# Editing a nanobody against an anti-sigma factor antagonist

The target is an anti-sigma factor antagonist from Planctomycetota, possibly a single domain of the full protein. The site spans helices and adjoining loops, where hydrophobic side chains lie beside charged ones.

Target sequence: MTERQHIVVTIIGELANVRFVDKRITDSANIEDLGEELFSLVTQDRMKHILLNFLGVEFMSSAALNKLITLDKKVKEVGGILRLCCLKDEIMEVFVLTRLNRVFDIRKTEAEALRAFGAES

Starting nanobody: QVQLQESGGGLVQPGGSLRLSCAASGRTRSTKNISWFRQAPGKEREFVAVAKKRSIMQFYADSVQGRFTVSRDDAKNTVYLQMNSLKPEDTAVYYCAIFVRKSFGEFDFYWGQGTQVTVSA

This is the structural model for those sequences.
């Protein structure tokens, strides 16, 4: 696995199960690094199934959300599936306000998300 | 119930500034979640900014980041939108809204009447 500063990745079969290191994802330099780390899951590690677990994340800027949109595009280009889970109410509010809740497959818990990936295979 | 009244709209030249106000009256116990939206002719209403009571939870649409600033005066139950460096594409009816959480990922919105902002030479 590539060394990463902003995410922690656990491989479960064909799935990359991703946690974020930072509680607040707002700094522009860190967001670029975060984006590169996320994209490398597809471009370097060749993962098609990615779960982003937001447990512990308290805030994200619009720039960070744009990286997630780009990741979703990259995952779809390779025929993969991206899901999100464990969004705090404050984070979910931003997704609703910006209509990103209509773009992403968001599950309440990690267990629900993992079951969805299991049903795919 | 709660009533929202926007003010401060008008005609302004490109590069100019306006300050919008959103005053809440009536039963205002949910005013901590006031947000700004806008609707240009022929387009869907879109998110602009949200001003939560805790100032660290301000969030902006990409199109206005760095140009618009949202703020609160809790003593007056009023939220402001400072709009700088205005462009013709900022022309819209601007609405404030209170959003109230019903359940995970479901929110009710309570809208003001709107105020017209026109950016034209």
């Amino acid at each position: 696995m590539t060394e990463r500063q902003h995410i922690v990745v656990t491989i479960i079969g064909e799935l990359a199960n991703v946690r974020f290191v930072d509680k607040r994802i707002t700094d522009s330099a860190n967001i670029e690094d975060l984006g590169e780390e996320l994209f490398s899951l597809v471009t370097q590690d060749r993962m098609k199934h990615i779960l982003l677990n937001f447990l512990g994340v308290e805030f994200m800027s619009s720039a960070a959300l744009n990286k997630l949109i780009t990741l979703d595009k990259k995952v779809k280009e390779v025929g993969g599936i991206l899901r999100l889970c464990c969004l705090k109410d404050e984070i979910m509010e931003v997704f609703v306000l910006t209509r990103l809740n209509r773009v992403f497959d968001i599950r309440k818990t990690e267990a629900e998300a993992l079951r969805a990936f299991g049903a795919e295979s | 119930q709660v009533q929202l009244q926007e003010s401060g709209g008008g005609l302004v030249q490109p590069g100019g500034s306006l300050r919008l106000s959103c005053a809440a009256s009536g039963r205002t116990r949910s005013t901590k979640n006031i947000s700004w939206f806008r609707q240009a002719p022929g387009k869907e209403r879109e998110f602009v900014a949200v001003a939560k009571k805790r100032s660290i939870m301000q969030f902006y649409a990409d199109s206005v980041q760095g140009r618009f600033t949202v703020s609160r005066d809790d003593a007056k139950n009023t939220v402001y939108l400072q709009m700088n460096s205005l462009k013709p594409e900022d022309t819209a009816v601007y609405y404030c809204a209170i959003f109230v959480r019903k359940s995970f990922g479901e929110f009710d919105f309570y809208w003001g009447q709107g105020t017209q902002v026109t950016v034209s030479a």

Residues are numbered sequentially along each chain, without an antibody numbering scheme. All structures and binding outcomes here come from computation, and none has been measured. Each candidate makes one edit to the current lead, the best design so far.

## 1. Position 101

What does tyrosine in place of Arg101 do in the nanobody's CDR3?

The edit is predicted to be deleterious. Arginine forms a salt bridge with target Asp89, whereas the tyrosine candidate cannot be placed reliably on the target. A rigid ring may fit poorly here, but the cause is uncertain.

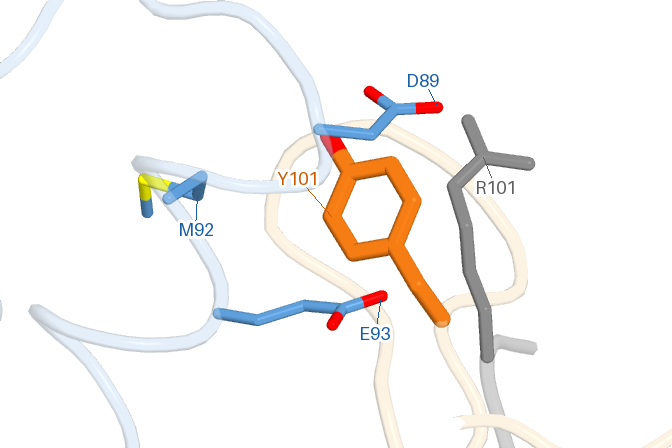
Tyrosine (orange) in place of Arg101 (gray), with target Asp89, Met92 and Glu93 in blue. Here and below, any dashes link polar atoms that lie close in one sampled model; the text counts only contacts that most of the models share.

## 2. Position 59

How does CDR2 respond to threonine in place of Phe59?

This is predicted to be strongly deleterious. The nanobody's phenylalanine rests against target Ser61, Ser62, Leu65 and Val94, and with threonine no dependable binding arrangement emerges. A small, polar side chain probably cannot cover that surface.

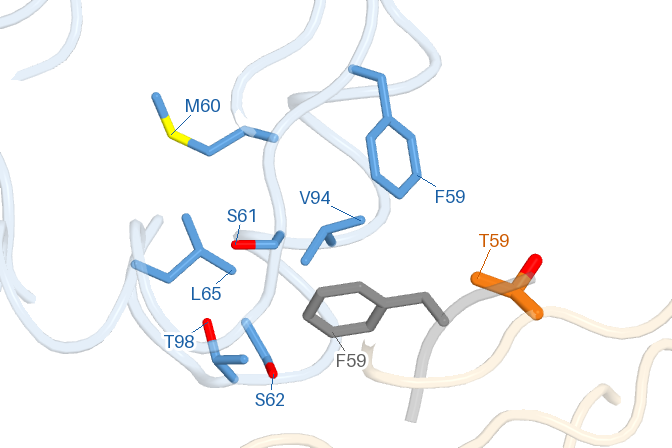
Threonine in place of nanobody Phe59, with target Ser61, Ser62, Leu65 and Val94.

## 3. Position 99

What follows from arginine in place of Phe99 in CDR3?

The swap is predicted to be neutral and is not kept. Phenylalanine touches target Glu93 and Leu97. Arginine gives up Leu97 but adds a salt bridge to Glu93, while hydrogen bonds appear elsewhere and nanobody Phe107 loses contact with Glu93. The polar gains may simply offset the lost packing.

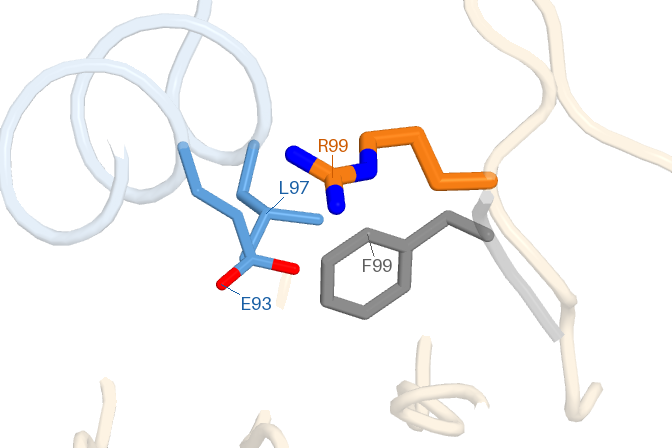
Arginine in place of nanobody Phe99, with target Glu93 and Leu97.

## 4. Position 109

How does tyrosine in place of Phe109, also in CDR3, fare?

It is predicted to be neutral, so the starting design remains the current lead. Packing against target Leu97 gives way to a glancing touch on Val96. New contacts may compensate: nanobody Asn33 hydrogen-bonds to target Glu93, and nanobody Met57 meets target Thr26.

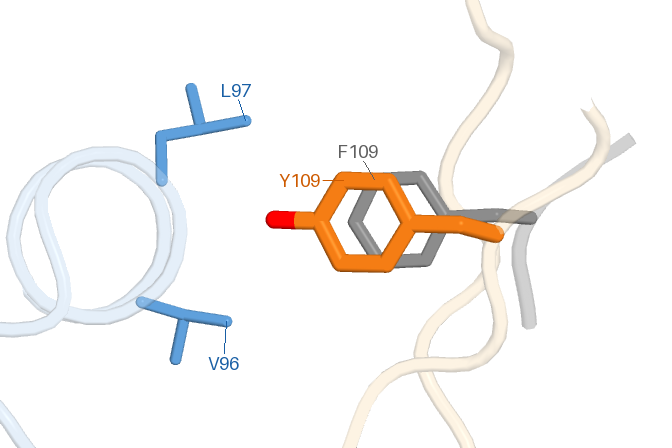
Tyrosine in place of Phe109, with target Val96 and Leu97.

## 5. Position 104

What happens with leucine in place of Phe104 in CDR3?

The change is predicted to be strongly deleterious. The ring lies against target Met92 and Lys108, while the leucine candidate has no trustworthy modelled position. Leucine is also hydrophobic, so the ring's size or flat shape may be what matters.

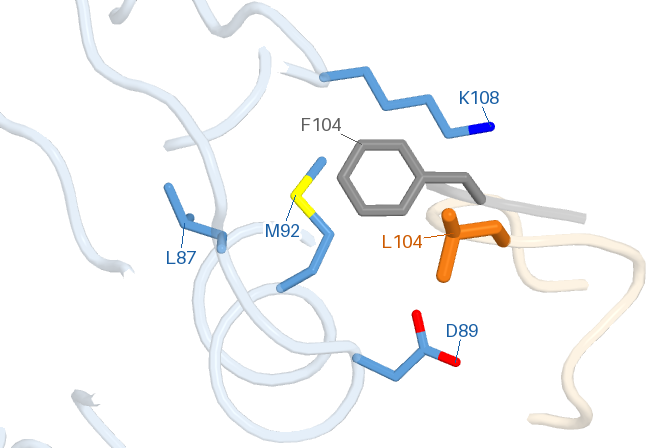
Leucine in place of Phe104, with target Leu87, Asp89, Met92 and Lys108.

## 6. Position 107

What about leucine in place of Phe107, further along CDR3?

This edit is predicted to be beneficial, and the candidate becomes the current lead. Leucine keeps phenylalanine's contacts with target Glu93 and Val96 and adds Leu97, although nanobody Phe104 loses target Met92. The branched side chain may nest better against this helical surface.

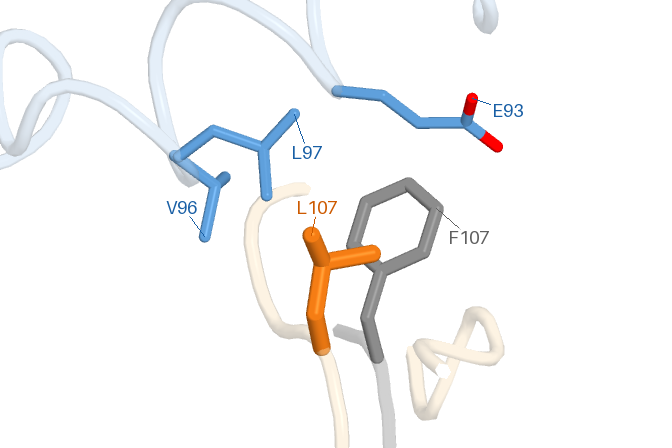
Leucine in place of Phe107, with target Glu93, Val96 and Leu97.

## 7. Position 59

How does the current lead respond to leucine in place of Phe59 in CDR2?

The effect is predicted to be strongly deleterious. Phenylalanine here spans target Ser61, Ser62, Leu65, Val94 and Thr98, and with leucine the complex becomes uncertain. Together with the threonine result, this suggests that the patch needs a broad aromatic face.

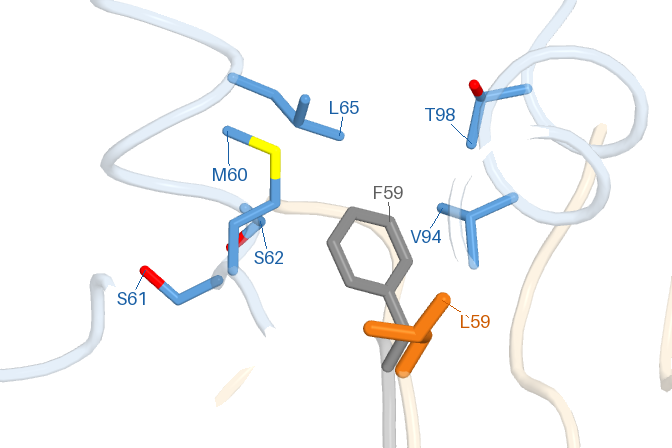
Leucine in place of nanobody Phe59, overlaid on the earlier design's pose, with target Ser61, Ser62, Leu65, Val94 and Thr98.

## 8. Position 57

What does asparagine in place of Met57 do in CDR2?

It is predicted to be strongly deleterious. Methionine lies against the target's Phe59 and Glu90, while the asparagine candidate yields no reliable complex. A short, polar amide is probably a poor substitute for a flexible, nonpolar chain beside an aromatic ring.

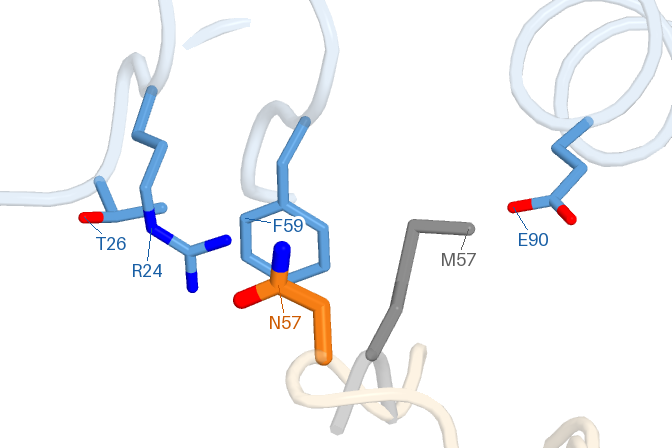
Asparagine in place of Met57, overlaid on the earlier design's pose, with target Arg24, Thr26, Phe59 and Glu90.

## 9. Position 56

What comes of arginine in place of Ile56, next door in CDR2?

This edit is predicted to be neutral and is left behind. Isoleucine only grazes target Arg24, and arginine finds no lasting partner, which suggests a peripheral position. Nearby nanobody residues gain contacts, including Ser55 with target Phe59, without a clear benefit.

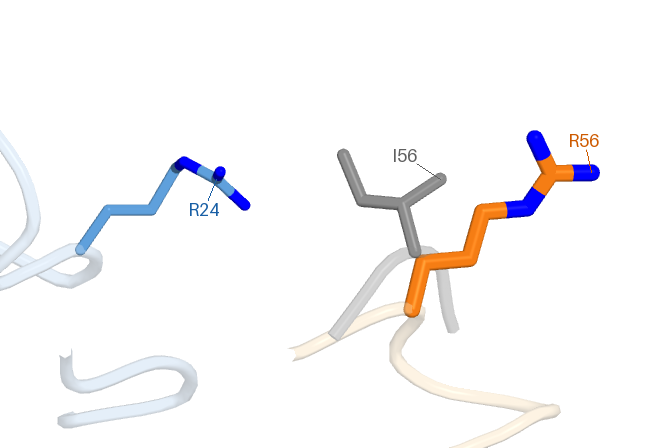
Arginine in place of Ile56, with target Arg24.

## 10. Position 105

How does leucine in place of Gly105 fare in CDR3?

It is predicted to be beneficial and joins Leu107 in the current lead. Glycine makes a backbone hydrogen bond to target Asn101, whereas leucine supplies a side chain that meets target Met92. Nanobody Arg101 also gains packing against Met92, and nanobody Lys52 against target Glu90. Better cover of the nonpolar methionine plausibly contributes.

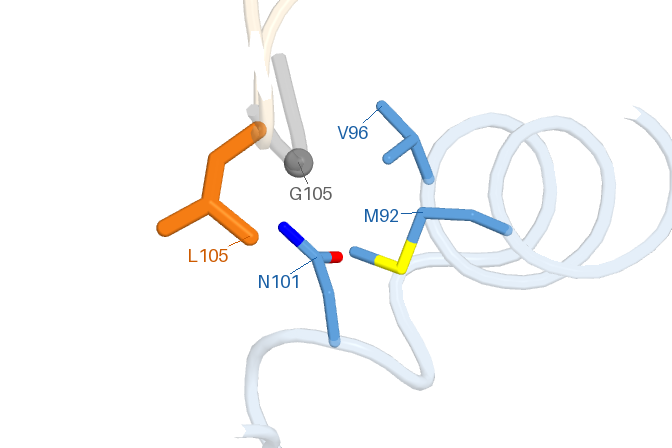
Leucine in place of Gly105, with target Met92, Val96 and Asn101.

## 11. Position 53

What is the effect of tryptophan in place of Lys53 in CDR2?

The edit is predicted to be deleterious. Lysine leans on target Phe59 and forms a salt bridge with Glu90, while tryptophan holds no consistent contact. The bulky, uncharged ring apparently cannot replace a flexible, positive side chain here.

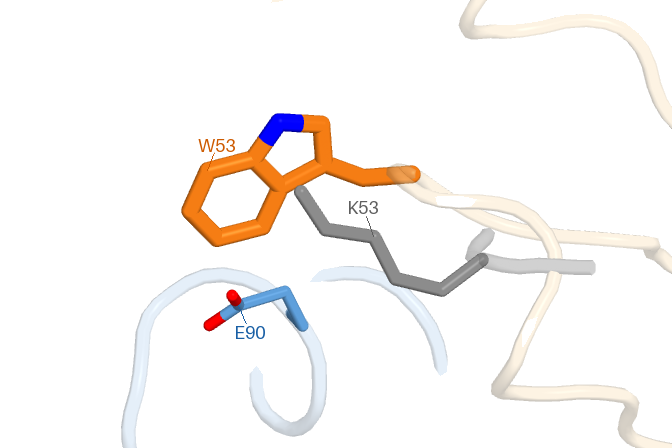
Tryptophan in place of Lys53, with target Glu90 and the old binder overlaid on the new pose.

## 12. Position 52

What happens with arginine in place of Lys52, also in CDR2?

Predicted to be beneficial, this edit enters the current lead. Arginine retains lysine's salt bridge to target Glu93 and its packing against Glu90, and adds a hydrogen bond to the Glu90 backbone. Its broad guanidinium group probably helps it engage both residues. Elsewhere, nanobody Phe59 contacts target Thr98, and nanobody Tyr60 gains a backbone hydrogen bond to target Ser62.

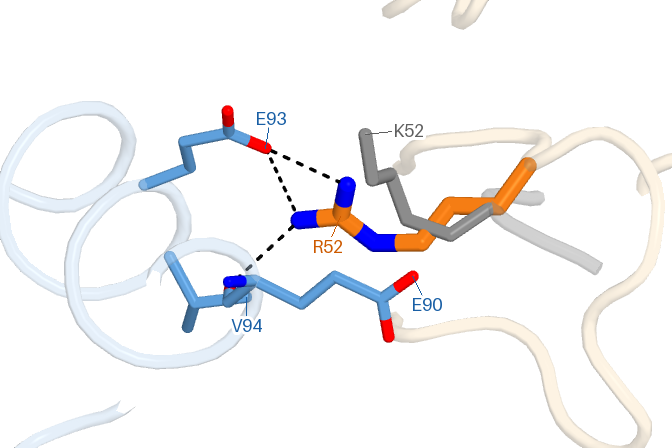
Arginine in place of Lys52, with target Glu90, Glu93 and Val94 and the old binder overlaid on the new pose.

## 13. Position 105

How does CDR3 respond to proline in place of Leu105?

The change is predicted to be deleterious. Proline still touches target Met92 but lacks the backbone hydrogen bond to target Asn101 that leucine makes in the current lead. Nanobody Arg101 trades Met92 packing for a salt bridge to target Glu93, and nanobody Phe104 loses target Ile106. Proline's constrained backbone, which has no amide hydrogen, may unsettle the loop.

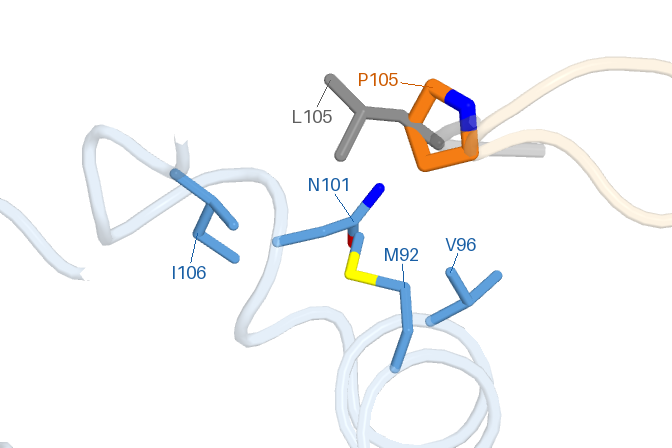
Proline in place of Leu105, with target Met92, Val96, Asn101 and Ile106.

## 14. Position 33

What does arginine in place of Asn33 do in CDR1?

It is predicted to be neutral and is not adopted. Asparagine only brushes target Glu93, while arginine packs against it and forms a salt bridge. However, nanobody Phe59 loses target Thr98 and nanobody Arg101 loses target Met92, perhaps cancelling the gain.

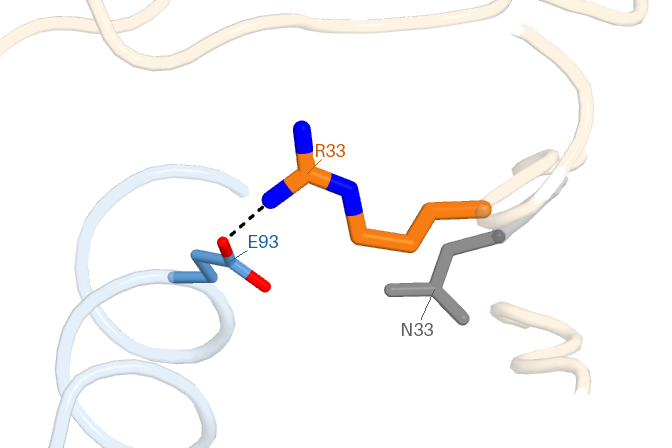
Arginine in place of Asn33, with target Glu93.

## 15. Position 101

What follows from leucine in place of Arg101 in CDR3?

The edit is predicted to be neutral, so arginine stays. Leucine loses the salt bridge but still lies against target Asp89 and Met92. Elsewhere, hydrogen bonds to target Asn66 and Asn101 disappear, while nanobody Leu105 reaches target Val96. Charge therefore seems dispensable here, and tyrosine's earlier setback may reflect shape, though it arose in a different design.

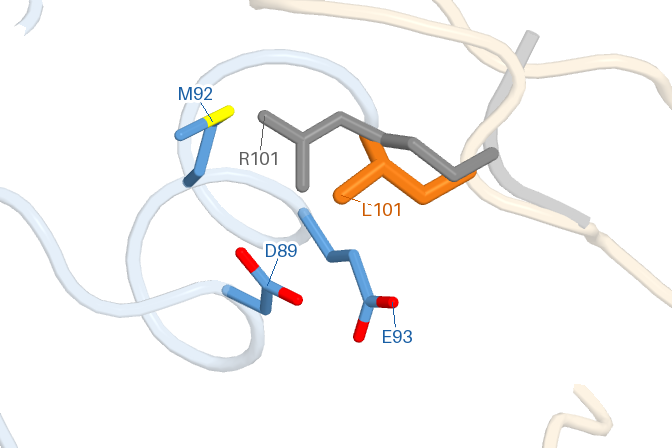
Leucine in place of Arg101, with target Asp89, Met92 and Glu93.

## 16. Position 52

How does alanine in place of Arg52 fare in CDR2?

This is predicted to be strongly deleterious. Alanine keeps none of arginine's contacts with target Glu90 and Glu93, presumably lacking both reach and charge. The nanobody also loses hydrogen bonds to target Ser62 and Asn66, suggesting that position 52 steadies the wider interface.

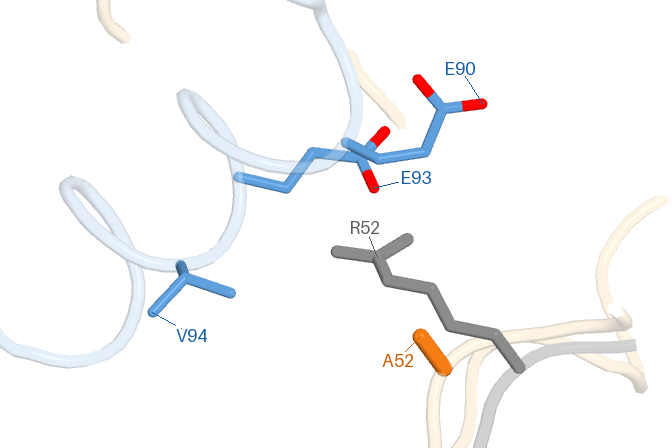
Alanine in place of Arg52, with target Glu90, Glu93 and Val94.

## The resulting design

The best design is candidate 12, which carries leucine in place of Phe107, leucine in place of Gly105 and arginine in place of Lys52. It is predicted to be far better than the starting nanobody, and its interface is modelled with confidence.

Final sequence: QVQLQESGGGLVQPGGSLRLSCAASGRTRSTKNISWFRQAPGKEREFVAVARKRSIMQFYADSVQGRFTVSRDDAKNTVYLQMNSLKPEDTAVYYCAIFVRKSFLELDFYWGQGTQVTVSA

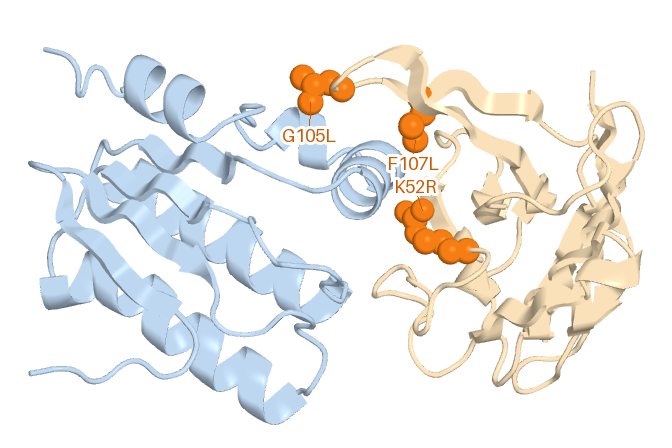
The whole final complex, with the target pale blue, the nanobody pale orange and its edited Arg52, Leu105 and Leu107 side chains as orange spheres.

## What does this target want from a binder?

In CDR2, the predictions favor long, positive side chains facing target Glu90 and Glu93: arginine at 52 and lysine at 53. They also favor methionine at 57, against target Phe59, and phenylalanine at nanobody position 59, spread over the patch around target Leu65 and Val94.

In CDR3, they favor phenylalanine at 104, which ends up against target Ile106, Arg107 and Lys108. Leucine suits 105, beside target Met92, and 107, against target Val96 and Leu97. Position 101 accepts arginine or leucine.

Nanobody Phe37, Phe47 and Val50 also surround target Leu97, and nanobody Glu44 pairs with target Arg99, though no edit tests their importance.

The predictions argue against smaller replacements at nanobody positions 52, 57, 59 and 104, and against tryptophan at 53, tyrosine at 101 and proline at 105. Extra salt bridges to target Glu93 from nanobody positions 33 or 99 bring no clear predicted gain.